# Nanobody variants against a bacterial VOC domain protein

The target was a bacterial protein containing a VOC (vicinal oxygen chelate) domain.

Target sequence: MKRQDDQPPQATSGWGWRYHHTGIPTRQKRNGERYLPEFKMYVSGFPESPYGIEWMRFEPGSPISELVQTVPHLAFEVDDLDGALEGKQILTAPCSPSSGVTVAMIIDNGCPIELLEFKRSD

Starting nanobody sequence: EVQLVESGGGLVQPGGSLTLSCAASGSTSSINSYAWYRQAPGKKRELVAGIISDGRTLYADSVKGRFTISRDNAKNSVYLQMNSLRAEDTAVYYCAVVLKRPYQAEHWGQGTLVTVSS

Co-folded model of the target and the binder:
């Protein structure tokens, strides 16, 4: 019997999206956590992970969306955020969290998907 | 806390124009970007236009060339100029703000109805 998942997903194989990281929520404290006070959350693992795995632990009252607090999210770099958003279910409209990067969140298959657009040449 | 109030909706004939406004009040210094969404009856909410803190704008393909988003930071306001309106633009239009970081929940206004009909 042929596997249903033996074809690569369209985002990376056809749309030119490039994997960036996976964010995984956890309730367990981890070594090397960094606290982000504006989000009432701890992050760990990303700087040391060659696969882009980031663990996130949230305090009560965190302003982060419930979906992001409870479901792992995938993040992709895209060349054209406007085009990438067409036809998608938007979780968070585009914003620029720092110079040279614009980010938006969509939902697919119940999973939050982060899209990142970096300014090239800047 | 941020409060958003939309205005400018109404009935307009096809080919007509409207300007929607959204005024933000409260803790407005944390606003990074504004967005306009719309939702027609029985349909999912869709992003129409956004404007980011650095002035960059983006638009859904269905409205490019017809709609223009702008912001006035001194008035804590965002605007949507809608030209060449079509029946398929009929929807409740919502203003939303995205605060400092992308994972945060958006804040929403109550919406303003735009009806495009003969």
């Amino acid at each position: 019997m042929k596997r249903q998942d033996d074809q690569p997903p369209q985002a990376t194989s056809g749309w030119g999206w490039r994997y960036h990281h996976t964010g995984i929520p956890t309730r367990q404290k981890r070594n090397g956590e960094r606290y982000l006070p504006e989000f009432k959350m701890y992050v760990s693992g990303f700087p040391e992970s060659p696969y882009g795995i980031e663990w996130m632990r949230f305090e009560p009252g965190s302003p982060i969306s419930e979906l992001v607090q409870t479901v792992p999210h995938l993040a992709f770099e895209v060349d054209d955020l406007d085009g990438a958003l067409e036809g998608k279910q938007i979780l968070t409209a585009p914003c620029s969290p720092s110079s040279g990067v614009t980010v938006a969140m969509i939902i697919d298959n119940g999973c939050p998907i982060e899209l990142l657009e970096f300014k090239r040449s800047d | 806390e941020v409060q958003l109030v939309e205005s400018g909706g109404g009935l307009v004939q096809p080919g007509g124009s409207l300007t929607l406004s959204c005024a933000a009040s409260g803790s407005t210094s944390s606003i990074n970007s504004y967005a306009w969404y719309r939702q027609a009856p029985g349909k999912k909410r869709e992003l129409v236009a956004g404007i980011i803190s650095d002035g960059r704008t983006l638009y859904a393909d269905s409205v490019k060339g017809r709609f223009t988003i702008s912001r006035d930071n001194a008035k804590n306001s965002v605007y949507l100029q809608m030209n060449s309106l079509r029946a398929e633009d009929t929807a409740v239009y919502y203003c939303a703000v995205v605060l400092k970081r992308p994972y945060q929940a958006e804040h929403w206004g109550q919406g303003t109805l735009v009806t495009v009909s003969s």

The site ran along the target's I90–P97 loop and took in a second loop at P63–S65, helix residues such as E38, F39 and D82, and strand residues including H73, M105 and E114.

Each candidate carried mutations in the nanobody and was ranked against the current lead, initially the starting sequence. All structures and outcomes came from computational prediction and assessment of the interface, with nothing measured.

## N32→D and R101→G

With N32→D in CDR1 and R101→G in CDR3, the candidate was expected to be a much stronger binder, and it became the current lead. Aspartate kept the hydrogen bond to the target's S96 backbone but lost contact with C95. Glycine gave up a salt bridge to target E38, while the neighboring P102 and Y103 gained contact with target F39. A more flexible CDR3 may have settled better, although neither mutation was tested alone.

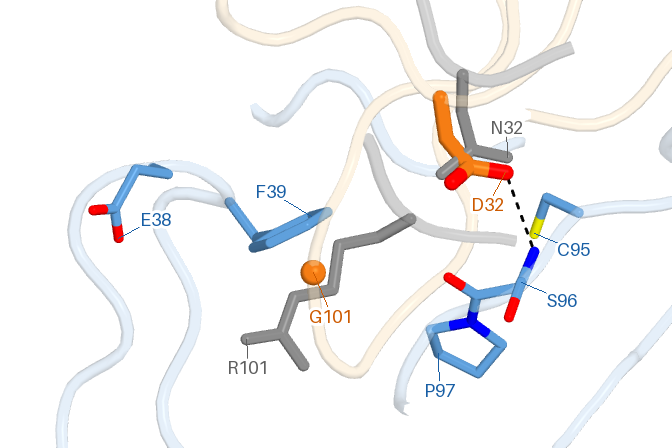
N32→D and R101→G near target E38, F39 and C95–P97, with old side chains gray, new ones orange and target residues blue. Only one of the repeated predictions is pictured each time, with dashes for its possible hydrogen bonds; the description keeps to bonds found in a majority of the models.

## R56→H and Y103→F

Pairing R56→H in CDR2 with Y103→F in CDR3 left predicted binding about the same, so the current lead stayed. Histidine replaced salt bridges to target D82 and E117 with a hydrogen bond to D82. In this lead, Y103 lay against target M41 and V43 and hydrogen-bonded to E54. Phenylalanine lost that bond and contact with target L36 and F39, but retained M41 and V43 and reached M56, which may have compensated.

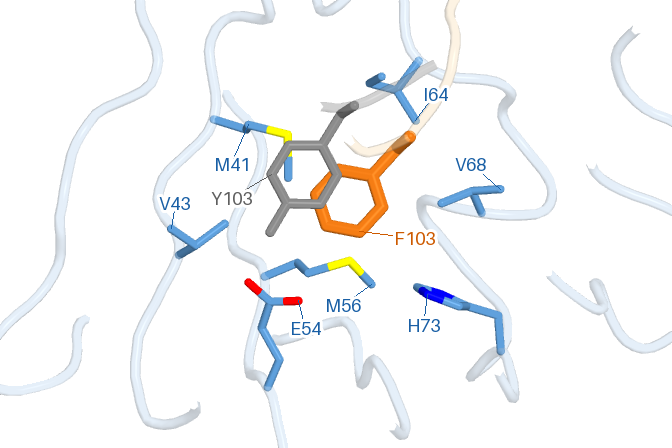
Y103→F among target M41, V43, E54, M56, I64, V68 and H73.

## D32→N and L58→Y

The reversion D32→N, together with L58→Y in CDR2, was expected to give a stronger binder, and both were carried forward. Asparagine recovered contact with target C95. Where leucine had touched target D82 and P94, the larger tyrosine lay against D82 and L85. Nearby, the nanobody's R56 gained a hydrogen bond to target T102. Either mutation could have supplied the benefit.

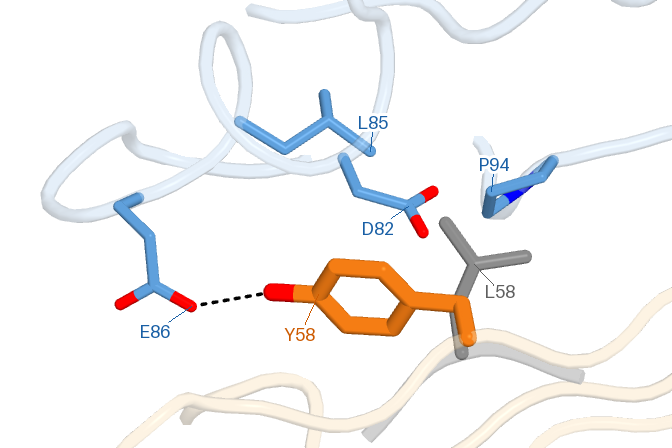
L58→Y beside target D82, L85, E86 and P94.

## N32→I and R56→S

The candidate carrying N32→I and R56→S was expected to be a much weaker binder and was set aside. It could not be placed reliably on the target. Isoleucine cannot form asparagine's side-chain hydrogen bond to target S96, and serine cannot replace arginine's salt bridges to target D82 and E117, so both losses were plausible causes.

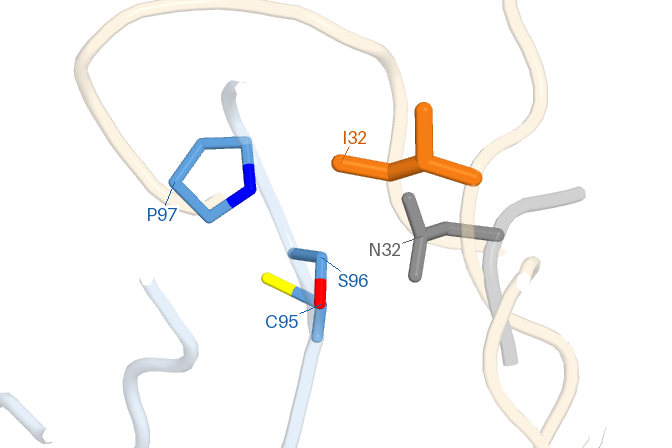
N32→I beside target C95, S96 and P97.

## P102→M and Q104→G

Two CDR3 mutations, P102→M and Q104→G, gave what was predicted to be a far weaker binder, and neither was kept. Position 102 moved from target F39 to P97. Glycine gave up glutamine's packing against target F39 and P63 and formed a backbone hydrogen bond with S65, while the nanobody's Y103 lost its own. Removing proline and adding glycine may have loosened the loop too much.

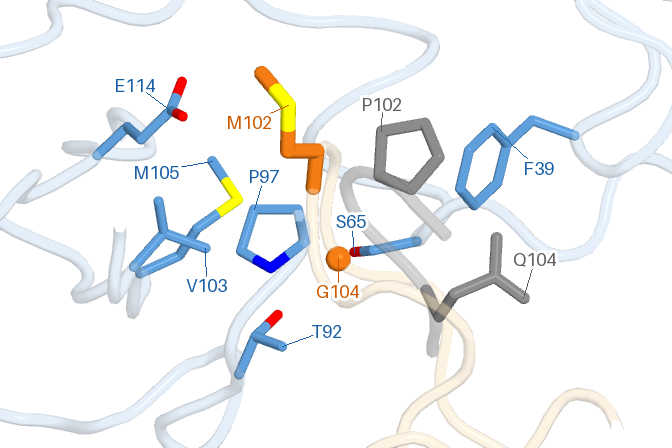
P102→M and Q104→G near target F39, S65, T92 and P97.

## S33→A

On its own, S33→A in CDR1 was expected to make a much weaker binder, leaving the current lead in place. Alanine still touched target C95 but lacked the hydroxyl that had bonded to the P94 backbone. Farther away, the nanobody's Y103 lost bonds to target H21 and S65 and gained one to E54. The small serine therefore seemed to help align the wider interface.

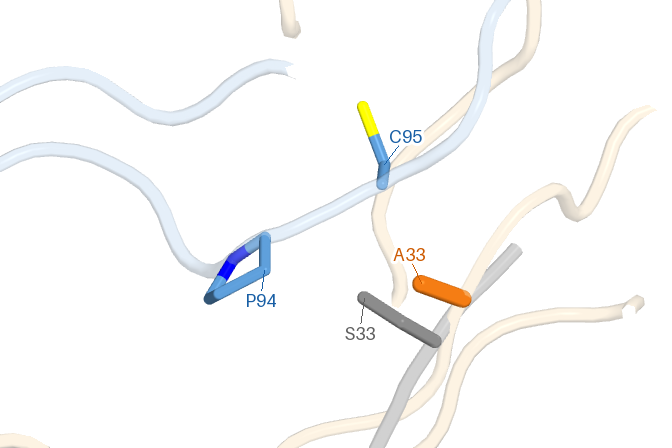
S33→A beside target P94 and C95.

## P102→M and Y103→I

Combining P102→M with Y103→I was predicted to produce a far weaker binder, and the pair was dropped. No dependable model of the complex emerged. In the current lead, Y103 filled a target pocket lined by I64, V68 and M105 and hydrogen-bonded to H21, H73 and E114. Isoleucine lacks both that reach and the hydroxyl, though losing proline may also have mattered.

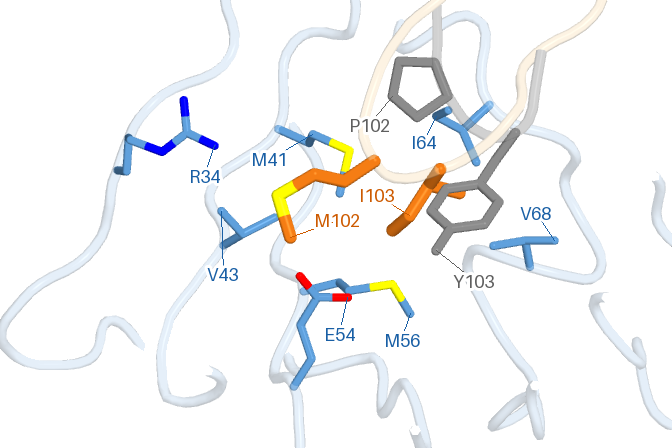
P102→M and Y103→I with target M41, V43, E54, M56, I64 and V68.

## N32→Y and G101→A

With N32→Y and G101→A, a much weaker binder was expected, and the current lead stood. The binding position was too uncertain to read new contacts. Tyrosine may have been too bulky beside target C95 and S96, or alanine may have restricted a turn that glycine allowed.

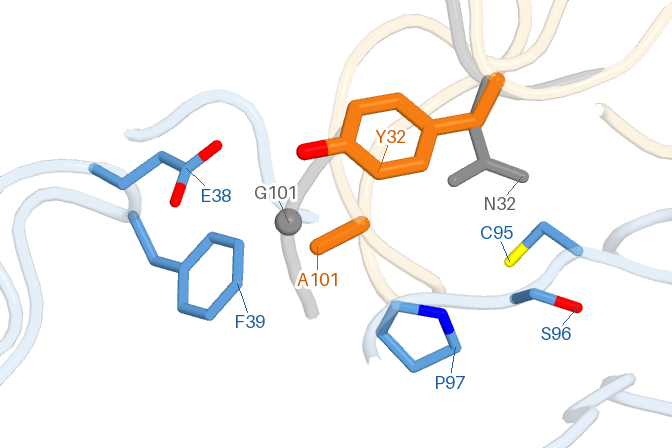
N32→Y and G101→A near target E38, F39 and C95–P97.

## Q104→M

The single CDR3 mutation Q104→M was expected to yield a stronger binder, which became the current lead. Methionine touched the same target residues as glutamine, F39 and P63, and the adjacent Y103 gained a backbone hydrogen bond to target S65. A flexible nonpolar chain probably suited those two hydrophobic rings better than an amide did.

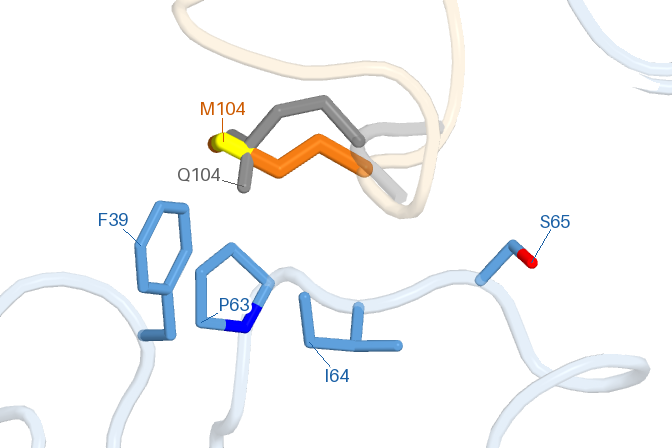
Q104→M beside target F39, P63, I64 and S65.

## Y103→N

Y103→N alone was predicted to make a far weaker binder and was not retained. Asparagine only grazed target E114, giving up tyrosine's hydrogen bonds and its packing against target I64, V68, H73 and M105. Polarity alone appeared insufficient without a ring to fill the pocket and carry the polar group inward.

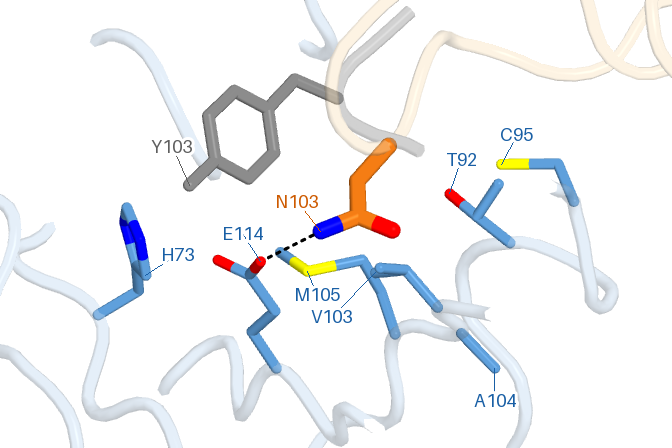
Y103→N near target H73, T92, V103, M105 and E114.

## Y103→F and E106→M

The CDR3 pair Y103→F and E106→M was expected to give a much weaker binder and was discarded. The nanobody shifted, and phenylalanine, unable to hydrogen-bond to target H21, H73 and E114, lay against the patch around M41 and V43. Methionine kept contact with target T92 but lost glutamate's bond to the A93 backbone. Y103→F had been tolerated in an earlier pair, when tyrosine already occupied that patch, so the penalty could reflect the different lead, E106→M or both.

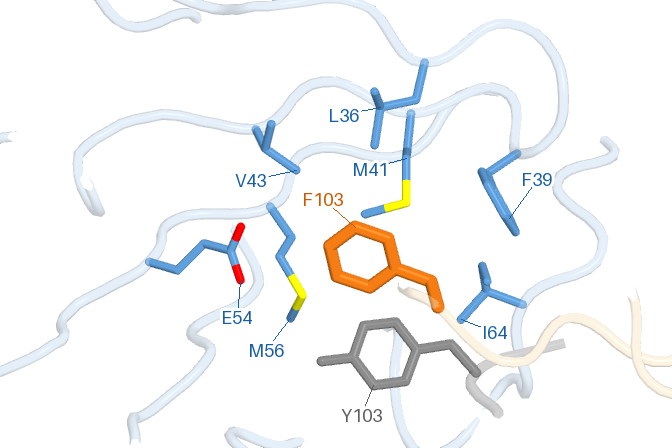
Y103→F among target L36, F39, M41, V43, E54, M56 and I64.

## A35→K and K100→R

A35→K in CDR1 and K100→R in CDR3 made a candidate expected to be a far weaker binder, so neither advanced. Modelling gave no trustworthy complex. Alanine had only brushed target A93, and lysine may have forced a long, charged chain into little space. Arginine could in principle have preserved K100's salt bridge to target E38, but its effect was not isolated.

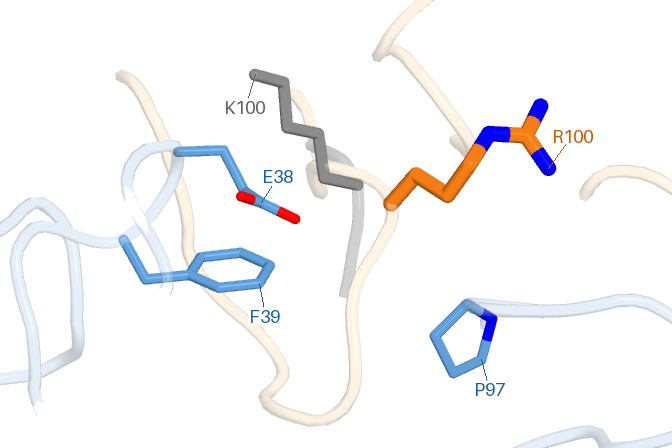
K100→R beside target E38, F39 and P97.

## S33→A and V98→E

For S33→A with V98→E in CDR3, the prediction was a much weaker binder, and the current lead remained. The bound arrangement was unresolved. Glutamate would plausibly fit poorly where valine had rested against target T92, A93 and C95, but S33→A had already carried a large penalty alone.

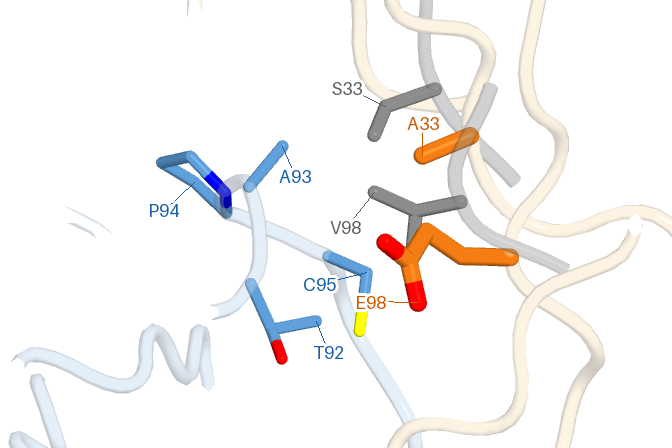
S33→A and V98→E along target T92–C95.

## P102→I and M104→L

The candidate with P102→I and M104→L was expected to be a far weaker binder and went no further. Isoleucine kept only target V103 among proline's partners, losing C95, P97, M105 and a backbone bond to T92. Leucine lost target F39 and scarcely reached P63. Both replacements were hydrophobic, suggesting that shape mattered here as well.

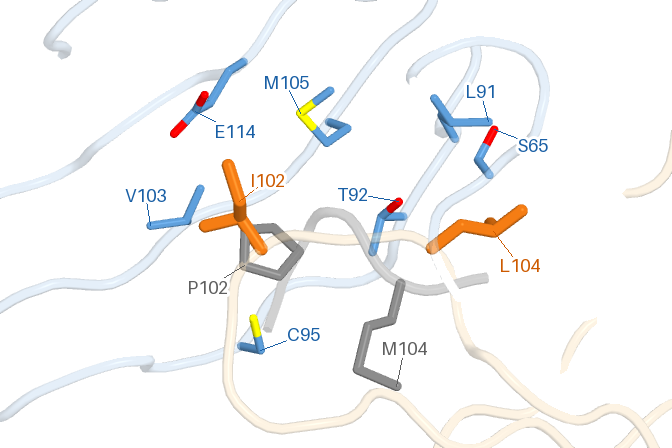
P102→I and M104→L near target S65, T92, C95, V103 and M105.

## S33→F and I52→A

S33→F, combined with I52→A in CDR2, was predicted to give a much weaker binder and was not adopted. Its placement on the target remained uncertain. Phenylalanine removed the hydroxyl that bonded to target P94 and may have crowded the loop, while alanine was probably too short to cover target P94–S96 as isoleucine had.

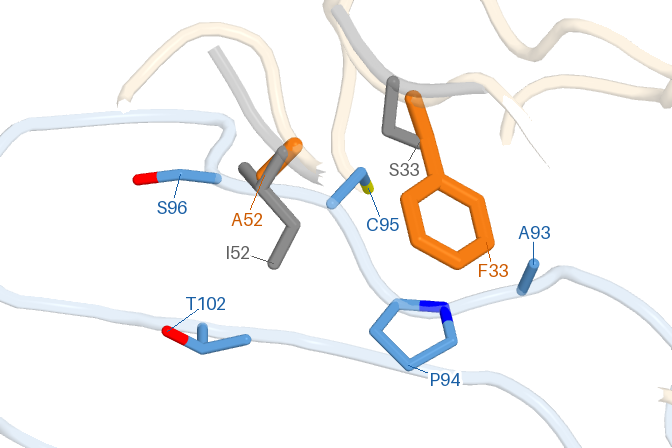
S33→F and I52→A, laid onto the current lead's pose, near target A93–S96 and T102.

## N32→G

N32→G by itself was expected to produce a far weaker binder, so asparagine stayed. Glycine lost the hydrogen bond to target S96 and nearly all contact with C95. The nanobody's framework residues Y37 and D61 also lost contact with target I90 and E86, respectively, suggesting that N32 helped hold the overall orientation.

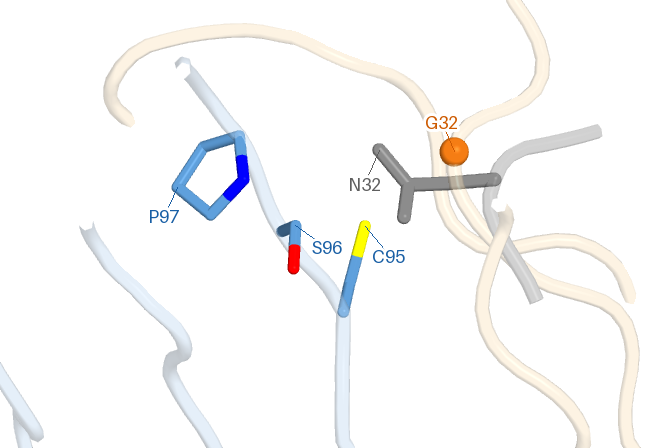
N32→G beside target C95, S96 and P97.

## V98→I and M104→Q

With V98→I and the reversion M104→Q, the candidate was expected to be a weaker binder, and the current lead was kept. Isoleucine lost contact with target A93, glutamine lost target F39, and the nanobody's A105 lost its backbone bond to target P63. This agreed with the earlier preference for methionine, leaving the effect of V98→I unclear.

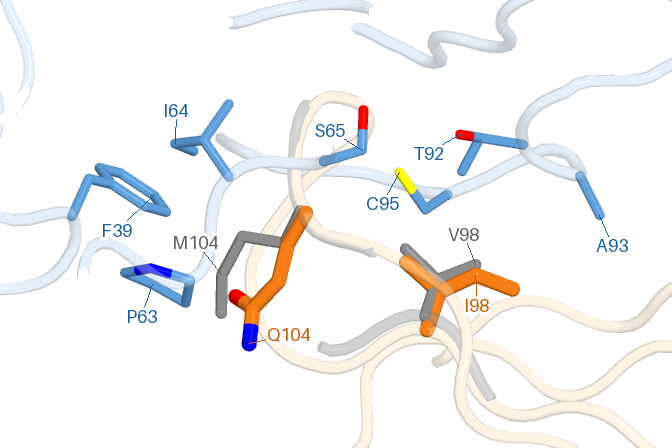
V98→I and M104→Q near target F39, P63, T92, A93 and C95.

## The top-ranked design

The best candidate carried L58→Y, R101→G and Q104→M. Its interface was modelled with confidence, and it was expected to be a much stronger binder than the starting nanobody.

Final sequence: EVQLVESGGGLVQPGGSLTLSCAASGSTSSINSYAWYRQAPGKKRELVAGIISDGRTYYADSVKGRFTISRDNAKNSVYLQMNSLRAEDTAVYYCAVVLKGPYMAEHWGQGTLVTVSS

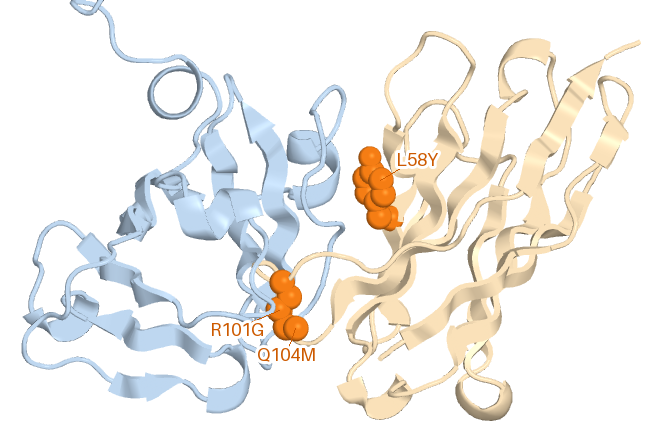
The whole final complex, with the target pale blue, the nanobody pale orange and the side chains that differ from the start as orange spheres.

## What this target wants from a binder

Along the target's T92–S96 stretch, the predictions favored compact polar side chains that bond to exposed backbone. The nanobody's N32 and S33 had the clearest support, since trimming either alone was costly, although aspartate at 32 kept the bond. I52, V98 and P102 supplied nonpolar packing and E106 another bond to the backbone, but these were changed only in pairs.

In CDR3, the predictions favored tyrosine at 103, with its ring in the hydrophobic pocket and its hydroxyl near target H21, H73 and E114, and methionine at 104 against target F39 and P63. The nanobody's G101 and Y58 each arrived in a favorable pair, while its R56 and K100 offered positive charge to the target's acidic D82, E117 and E38.

The predictions argued most directly against removing the hydrogen-bonding groups at nanobody positions 32 and 33 or shortening the side chain at 103. More tentatively, they disfavored bulk at 32 or 33, charge at 35 or 98, and replacing the proline at 102.